Scientist: The target is an archaeal DUF424 family protein: MYVKIHPSGEKEVVAICDEVLIGKKLTQGELELNISESFYKGDKKSVEEVKEIMLASKNLNLVGEETIALAINLKILDKENIIEVCGVEHAQLFSN

The starting nanobody, numbered sequentially along its chain, is: EVQLVESGGGLVQPGGSLRLSCAASGFLDPDSYLSWVRQAPGKGLEWVSYIDHFGTLINYADSVKGRFTISRDNSKNTLYLQMNSLRAEDTASYYCARHHPGSSDIDVWGQGTLVTVSS

Co-folded model of the target and the binder:
């Protein structure tokens, strides 16, 4: 999985993406999911490294079946907060 | 305080193209998103398109899908709308809008830029 950290003012958002999805632009109905390299292609991390990062992070941007399944398994993501575009799962988590 | 200023409107023939810009001043939260909303003369507001902070999730109204492209450049704090294959029914004032963080409600509006599509 790729992991990239994006500072945004006083917050940071951690982008996590399944490796095979990088660069895809998916369109279904009114929705478009743009899995850009600039936002998602960060450092390659192991599953165990990603688990630690997810648990330590307040703001997550998640794309892909493997990534989403991991977040659900860690109980940090509810299924009702997942969207799907062309069979690809996406979720954004913000803790305030 | 966030302020939004649109530009790039004008008169164009049917089938033509325009690119609208929206310059944002101030800080935009990563859990808020930006949209284009239009109002035709004598009509109500119509959502055109929205884009999240990171450009990951994008939405288009059916009436503009395939003709309009929303984009943003966070290094310039600017939102864009590329309008192609313009039709007379696209004639409207186009507004840039910011949504409340974590909400679909709009809390900041621009002043609008007029697009007229006329043969």
């Amino acid at each position: 999985m790729y992991v990239k950290i994006h500072p945004s003012g006083e917050k940071e958002v951690v982008a996590i993406c399944d490796e095979v999805l990088i660069g895809k632009k998916l369109t279904q109905g009114e929705l478009e999911l743009n899995i850009s390299e600039s936002f998602y292609k960060g450092d390659k991390k192991s599953v165990e490294e990603v688990k630690e990062i997810m648990l330590a992070s307040k703001n997550l941007n998640l794309v892909g079946e493997e990534t989403i399944a991991l977040a659900i398994n860690l109980k940090i993501l509810d299924k009702e907060n997942i969207i799907e575009v062309c069979g690809v799962e996406h979720a954004q988590l913000f803790s305030n | 305080e966030v302020q939004l200023v649109e530009s790039g409107g004008g008169l164009v023939q049917p089938g033509g193209s325009l690119r609208l810009s929206c310059a944002a001043s101030g800080f935009l939260d990563p859990d808020s998103y930006l949209s284009w909303v239009r109002q035709a003369p004598g009509k109500g507001l119509e959502w055109v398109s929205y884009i999240d902070h990171f450009g990951t999730l994008i939405n288009y109204a059916d009436s503009v899908k395939g003709r309009f492209t929303i984009s943003r450049d966070n290094s310039k704090n600017t939102l864009y709308l590329q309008m192609n294959s313009l039709r007379a029914e696209d004639t409207a004032s186009y507004y840039c809008a910011r949504h409340h963080p974590g909400s679909s409600d709009i809390d900041v509006w621009g002043q609008g830029t007029l697009v007229t599509v006329s043969s």

Colleague: The structures and binding outcomes here are all predictions, with no experimental measurements behind them.

Scientist: After Thr56Val in CDR2, does the binder attach to the target better than before?

Colleague: No, it is predicted to attach about as before, so the baseline stays. Both residues make a backbone hydrogen bond with target Asn34 and rest against target Tyr40. Valine gives up threonine's hydrogen bond to Tyr40 and its contact with target His90, but reaches target Phe39. The new nonpolar contact may offset those losses.

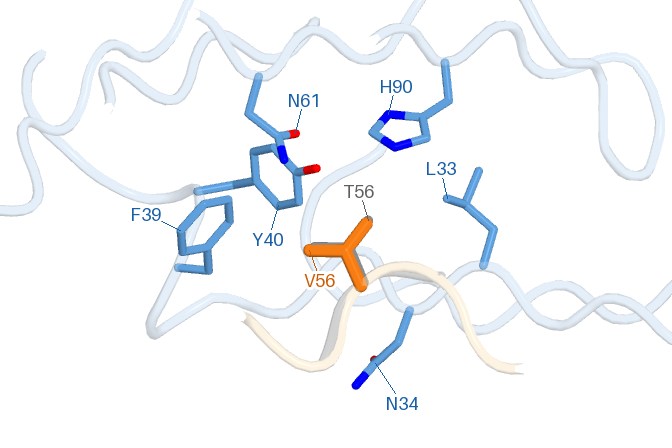
Thr56Val, with the old side chain gray, the new one orange, and target residues including Asn34, Phe39 and Tyr40 blue. Throughout, dashed lines are the polar contacts of just the one model drawn; a bond that most other predictions lack is treated as absent in the text.

Scientist: Is Gly55Leu, next door, a stronger binder than the baseline or a weaker one?

Colleague: A weaker one, by prediction. Either residue only grazes target Asn34, and elsewhere binder Asp29 loses its salt bridge with target Lys11. Glycine allows backbone shapes that leucine resists, so loop strain is possible, but the local contacts don't explain the drop.

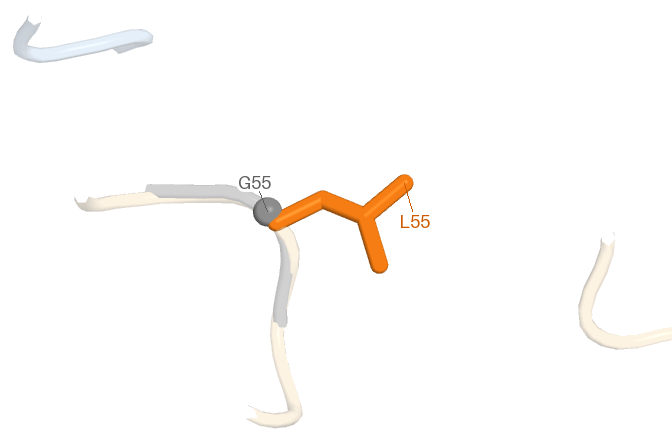
Gly55Leu, with no target residue near enough to draw.

Scientist: Would Asp31Glu in CDR1, with Phe54Trp and Ile58Leu in CDR2, make binding worse or better?

Colleague: Neither, in the model. Position 31 still touches target Phe94, and position 58 keeps its backbone bond and packing with target Glu32. Tryptophan retains the phenylalanine's contacts with target Val13 and Phe39 and adds Ser8. Meanwhile binder Phe27 and Pro30 lose Ser8, Pro30 also loses Val13, and binder Trp47 meets target Glu30. These conservative changes are tolerated as a set, but aren't carried forward.

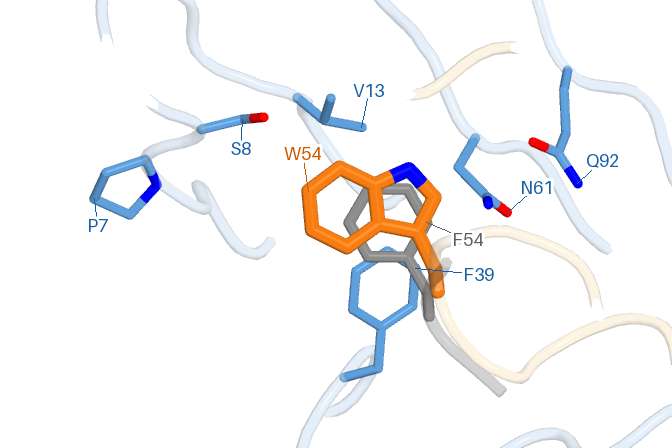
Phe54Trp with target residues including Ser8, Val13 and Phe39.

Scientist: Choose one label for Pro101Trp in CDR3: beneficial, detrimental or neutral.

Colleague: Beneficial, with a large predicted gain, and this candidate becomes the baseline. Proline has no lasting contact with the target. Tryptophan lies against target Ile83, Gln92 and Phe94 and hydrogen-bonds to the Gln92 backbone. Covering this largely nonpolar patch with a broad ring probably far outweighs the contact that binder Thr56 loses with target His90.

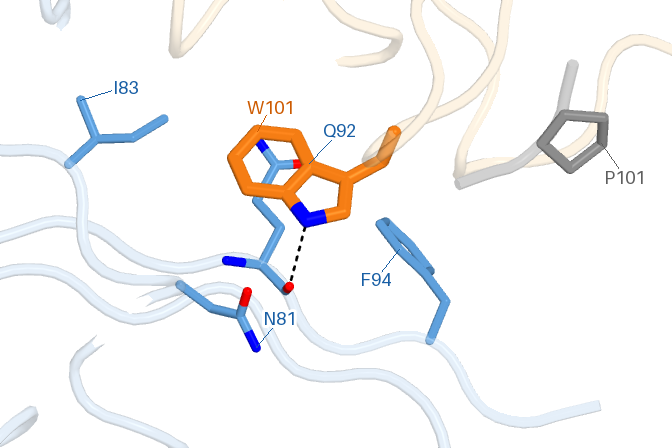
Pro101Trp near target Ile83, Gln92 and Phe94, with the old binder laid onto the new pose.

Scientist: Up, down or flat: how does Asn59Ser in CDR2 affect binding?

Colleague: Flat, as computed. Serine keeps asparagine's hydrogen bond to the backbone of target Glu30, but no longer packs against Glu30 or target Leu31. That suggests the small, polar asparagine gets little from this packing.

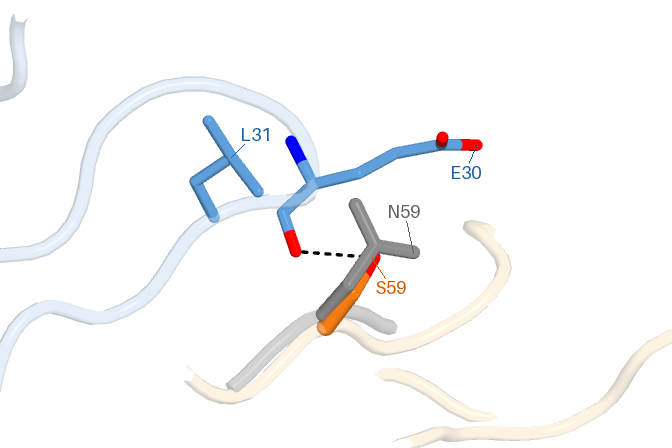
Asn59Ser beside target Glu30 and Leu31.

Scientist: Pro30Ile in CDR1: good idea or bad idea?

Colleague: Neither, really. Predicted binding holds steady. Proline touches target Ser8, Lys11 and Val13, while isoleucine keeps Lys11 and swaps the others for the target's Asn59 and Phe94. It looks like an even trade between two nonpolar side chains.

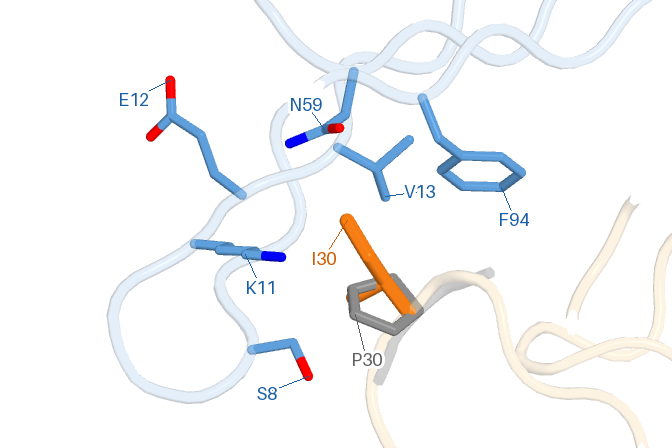
Pro30Ile among target Ser8, Lys11, Val13, Asn59 and Phe94.

Scientist: Does the binder attach better after Tyr33Phe, also in CDR1?

Colleague: No, it is expected to attach much as before. Tyrosine only brushes target Gln92, and phenylalanine makes no persistent contact, so the hydroxyl seems to contribute little.

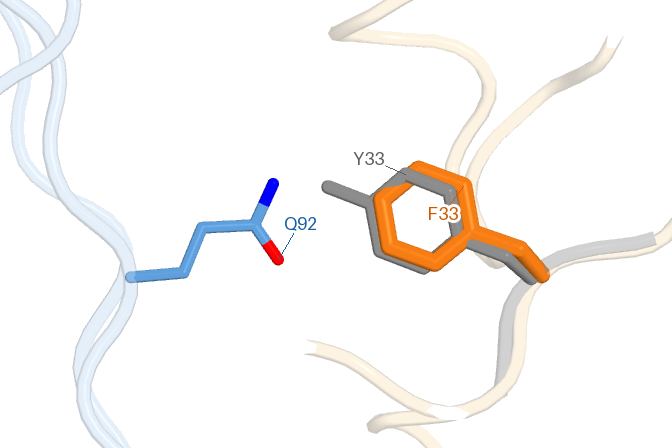
Tyr33Phe with target Gln92.

Scientist: Which describes Asp52Ser in CDR2, a stronger binder or a weaker one?

Colleague: A far weaker one, in the prediction. Aspartate hydrogen-bonds to target Gln92, and the shorter serine has no stable contact. Binder Trp101 also loses target Ile83 and its bond to the Gln92 backbone, and binder Thr56 loses its bond to target Tyr40. New contacts from binder Thr56 and Leu57 to target Phe39 and Ile83, respectively, apparently can't compensate. The aspartate may help seat the surrounding interface.

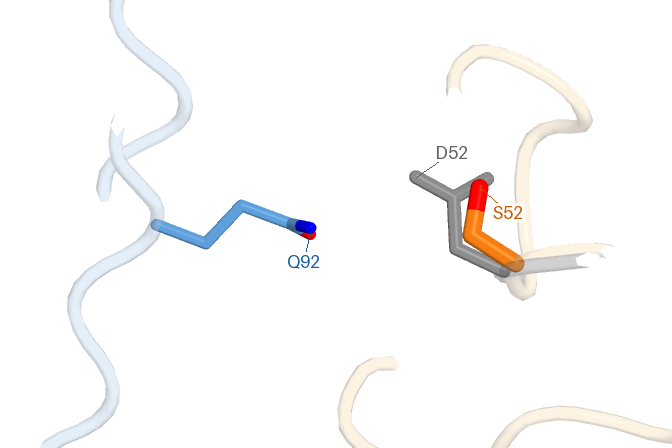
Asp52Ser with target Gln92.

Scientist: Hypothetically, would Asn59Trp make this binder worse or better?

Colleague: Better, the model says, and it joins Trp101 in the baseline. Tryptophan gives up the hydrogen bond to the target's Glu30 backbone but still lies against Glu30 and Leu31. Binder framework residues Asp62 and Lys65 gain packing with target Glu30 and Gly29, respectively, though binder Thr56 loses its bond to target Tyr40. Since serine and asparagine fare alike here, the benefit plausibly comes from a much larger nonpolar surface.

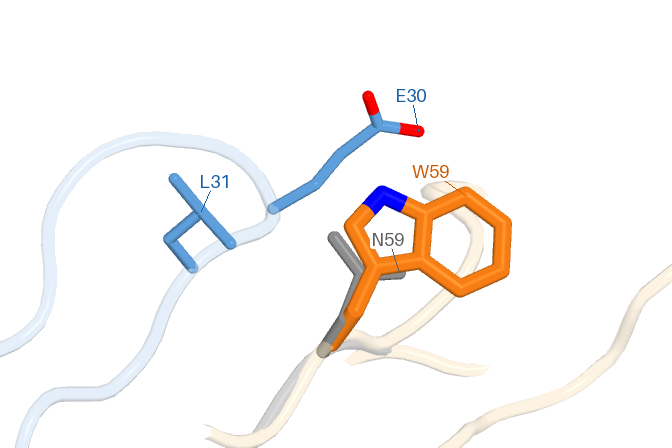
Asn59Trp beside target Glu30 and Leu31.

Scientist: Take Thr56Val and Ile58Arg in CDR2 with His99Gly in CDR3. Beneficial, detrimental or neutral?

Colleague: Beneficial for predicted binding, and all three enter the baseline. Val56 keeps target Asn34 and Tyr40 and adds Phe39, and this time threonine has no hydrogen bond to Tyr40 to lose. Arg58 preserves the backbone bond and packing with target Glu32. Its positive charge may suit that glutamate, although no salt bridge appears. Neither residue at 99 holds a target contact. No single change can take the credit.

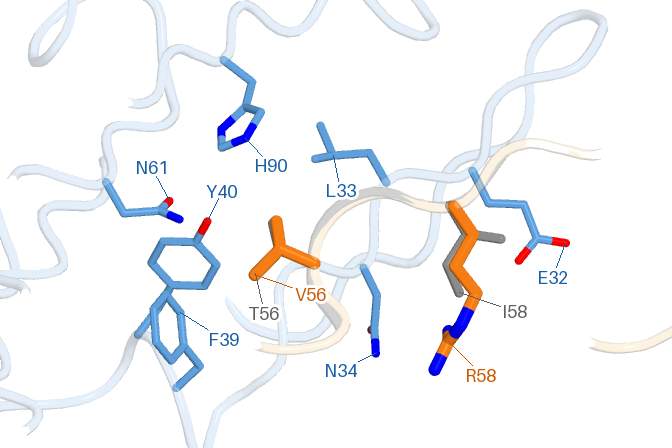
Thr56Val and Ile58Arg with target residues including Glu32, Asn34, Phe39 and Tyr40.

Scientist: With Phe54Leu, is binding up, down or flat?

Colleague: Sharply down, by prediction. Phenylalanine sits against target His6, Val13 and Phe39. With leucine the binder can't be placed reliably, so there are no new contacts to interpret. Given that tryptophan is tolerated in an earlier combination, this patch may need a broad aromatic ring.

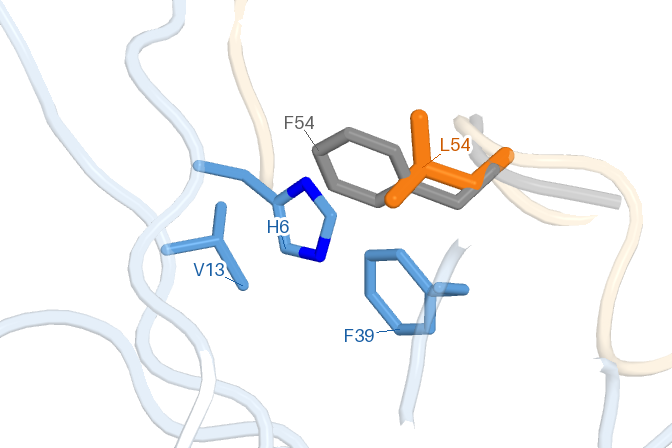
Phe54Leu with target His6, Val13 and Phe39.

Scientist: Is Leu57Gln in CDR2 a good idea or a bad one?

Colleague: A bad one; modelled binding drops steeply. Leucine touches target Leu31. Glutamine touches that plus target Leu33 and Ile83, while binder Trp101 loses Ile83. These neighbours are all hydrophobic, so the amide probably sheds water without finding hydrogen bonds in return. Touching more residues needn't help.

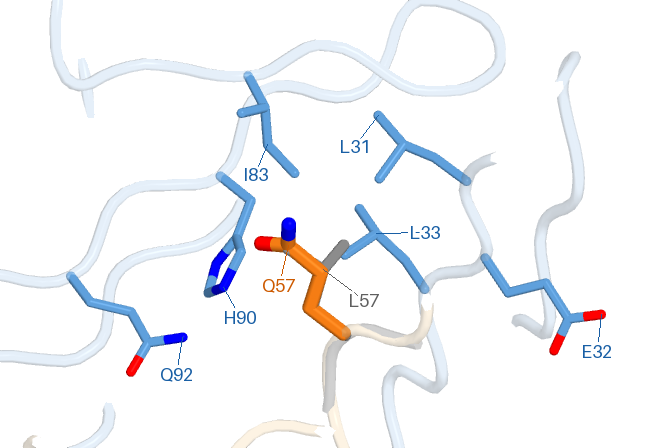
Leu57Gln among target residues including Leu31, Leu33 and Ile83.

Scientist: After Asp52Asn, does the binder attach better?

Colleague: No, it is predicted to attach far less well. Asparagine still hydrogen-bonds to target Gln92, though binder Leu57 loses target Leu31. The two side chains are nearly the same size, so aspartate's charge or its pair of accepting oxygens may matter. The contacts alone don't explain so large a loss.

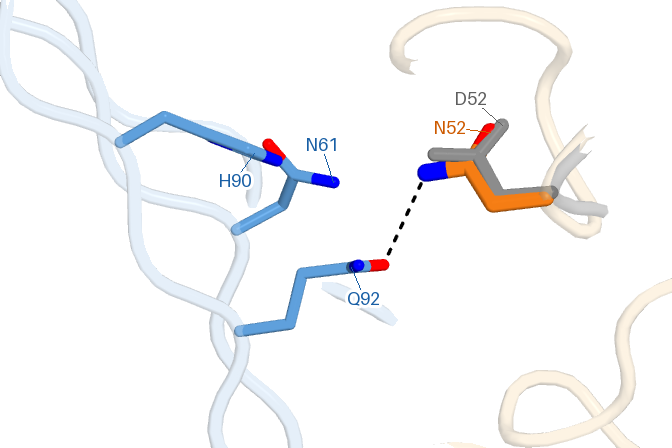
Asp52Asn with target Asn61, His90 and Gln92.

Scientist: And Asp52Gly, stronger than the baseline or weaker?

Colleague: Much weaker, as computed. Without a side chain, the hydrogen bond to target Gln92 disappears, and binder Phe54 loses target His6. This again fits a need for the carboxylate, and glycine may also loosen the loop.

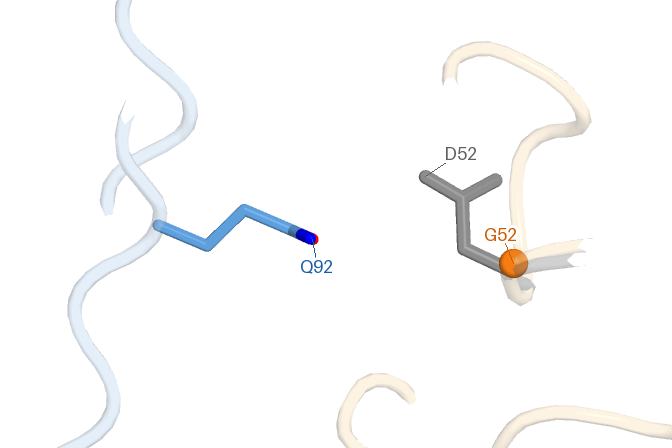
Asp52Gly with target Gln92.

Scientist: Would Asp52Ser make the present baseline worse or better?

Colleague: Far worse again, in the model. Serine merely skims target Gln92, where aspartate makes a hydrogen bond. No other contacts are lost this time, which points to the aspartate itself.

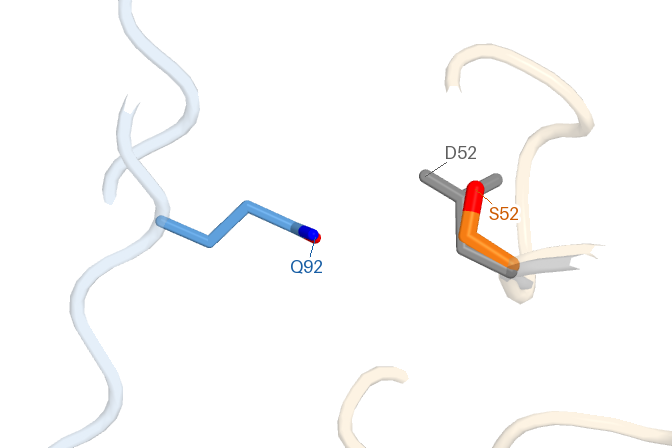
Asp52Ser alongside target Gln92.

Scientist: Which label fits Val56Thr, Leu57Glu and Trp59Leu together: beneficial, detrimental or neutral?

Colleague: Strongly detrimental, by prediction. In the baseline these positions cover target Phe39, Tyr40, Leu31 and Glu30, but this candidate has no trustworthy bound arrangement. A charge beside Leu31 is a reasonable suspect, given the glutamine result at 57, as is losing the large ring at 59. Their effects can't be separated.

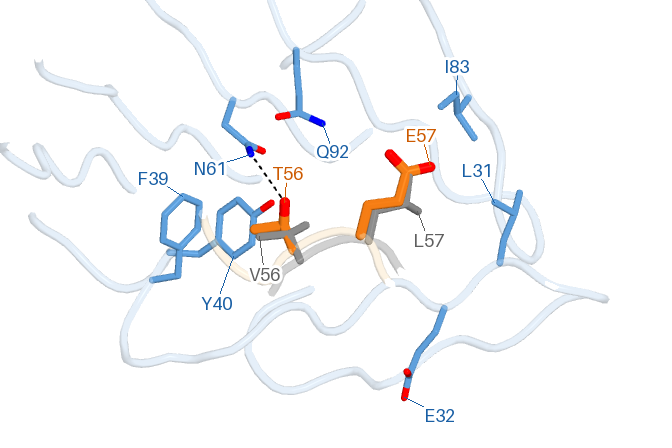
Val56Thr and Leu57Glu with target residues including Leu31, Phe39, Tyr40 and Ile83.

Scientist: Phe27Leu in CDR1, with Phe54Ser and Arg58Phe: up, down or flat?

Colleague: Predicted binding goes a long way down. Position 27 loses target Ser8 and Gly9. Serine at 54 keeps target Phe39 but loses His6 and Val13, while Phe58 preserves the contacts with target Glu32. Binder Pro30 trades target Ser8 for Phe94, and binder Leu57 leaves target Leu31. Lost aromatic packing is a likely cause, though no change is isolated.

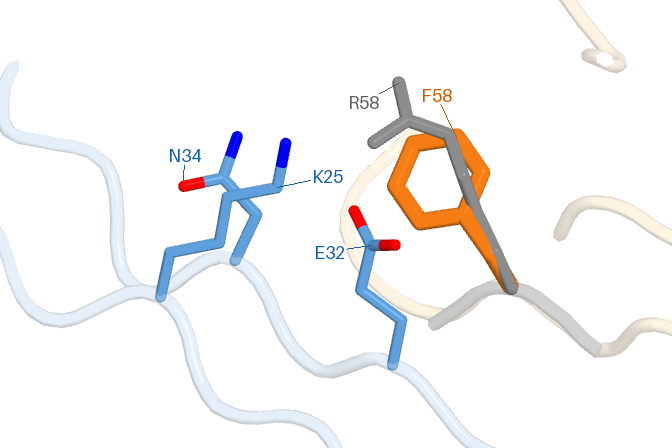
Arg58Phe with target Lys25, Glu32 and Asn34.

Scientist: Phe54Leu, Arg58Tyr and Trp101Glu: good idea or bad idea?

Colleague: Bad idea; expected binding falls heavily. The model finds no dependable placement for this candidate. It removes the ring facing target His6, Val13 and Phe39, and replaces the one covering target Ile83, Gln92 and Phe94 with a charge. Phe54Leu is very damaging even alone, so this says little about Glu101, or about tyrosine beside target Glu32.

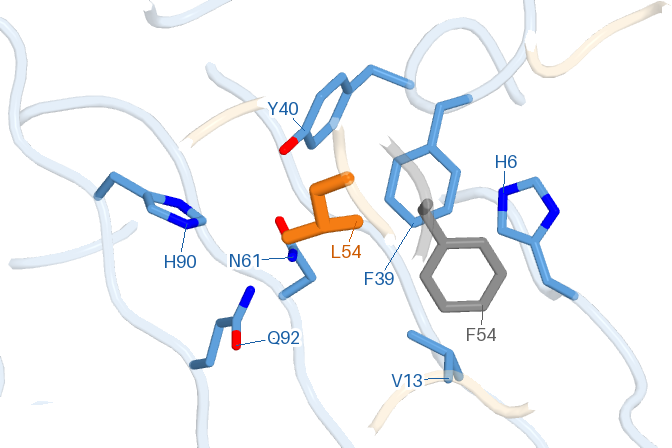
Phe54Leu with target residues including His6, Val13, Phe39 and Tyr40.

Scientist: Which design comes out best overall?

Colleague: The one carrying Thr56Val, Ile58Arg, Asn59Trp, His99Gly and Pro101Trp. It is predicted to bind far better than the start, and its interface is modelled with confidence.

Its sequence is: EVQLVESGGGLVQPGGSLRLSCAASGFLDPDSYLSWVRQAPGKGLEWVSYIDHFGVLRWYADSVKGRFTISRDNSKNTLYLQMNSLRAEDTASYYCARGHWGSSDIDVWGQGTLVTVSS

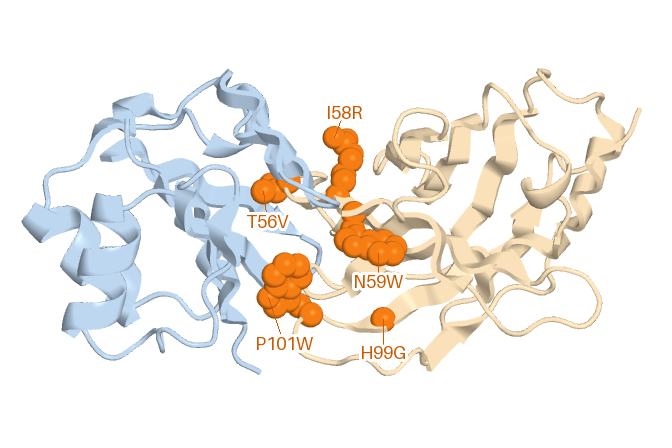
The whole final complex, with the target pale blue, the binder pale orange and side chains that differ from the start as orange spheres.

Scientist: What does this target want from a binder?

Colleague: The predictions favor a binder whose backbone at 56, 58 and 60 pairs with target Asn34, Glu32 and Glu30, with nonpolar packing around it. That means an aromatic ring at 54 against target His6, Val13 and Phe39, leucine at 57 against target Leu31, and tryptophan at 59 over Glu30 and Leu31. Tryptophan at 101, across target Ile83, Gln92 and Phe94, gives the largest predicted gain. The key polar residue is aspartate at 52, facing target Gln92.

There is more latitude at binder positions 30, 31, 33 and 58, and 56 takes threonine or valine. The predictions argue against replacing binder Asp52, even with asparagine, shrinking Phe54, putting leucine in place of Gly55, or bringing a polar side chain into the hydrophobic surroundings of Leu57.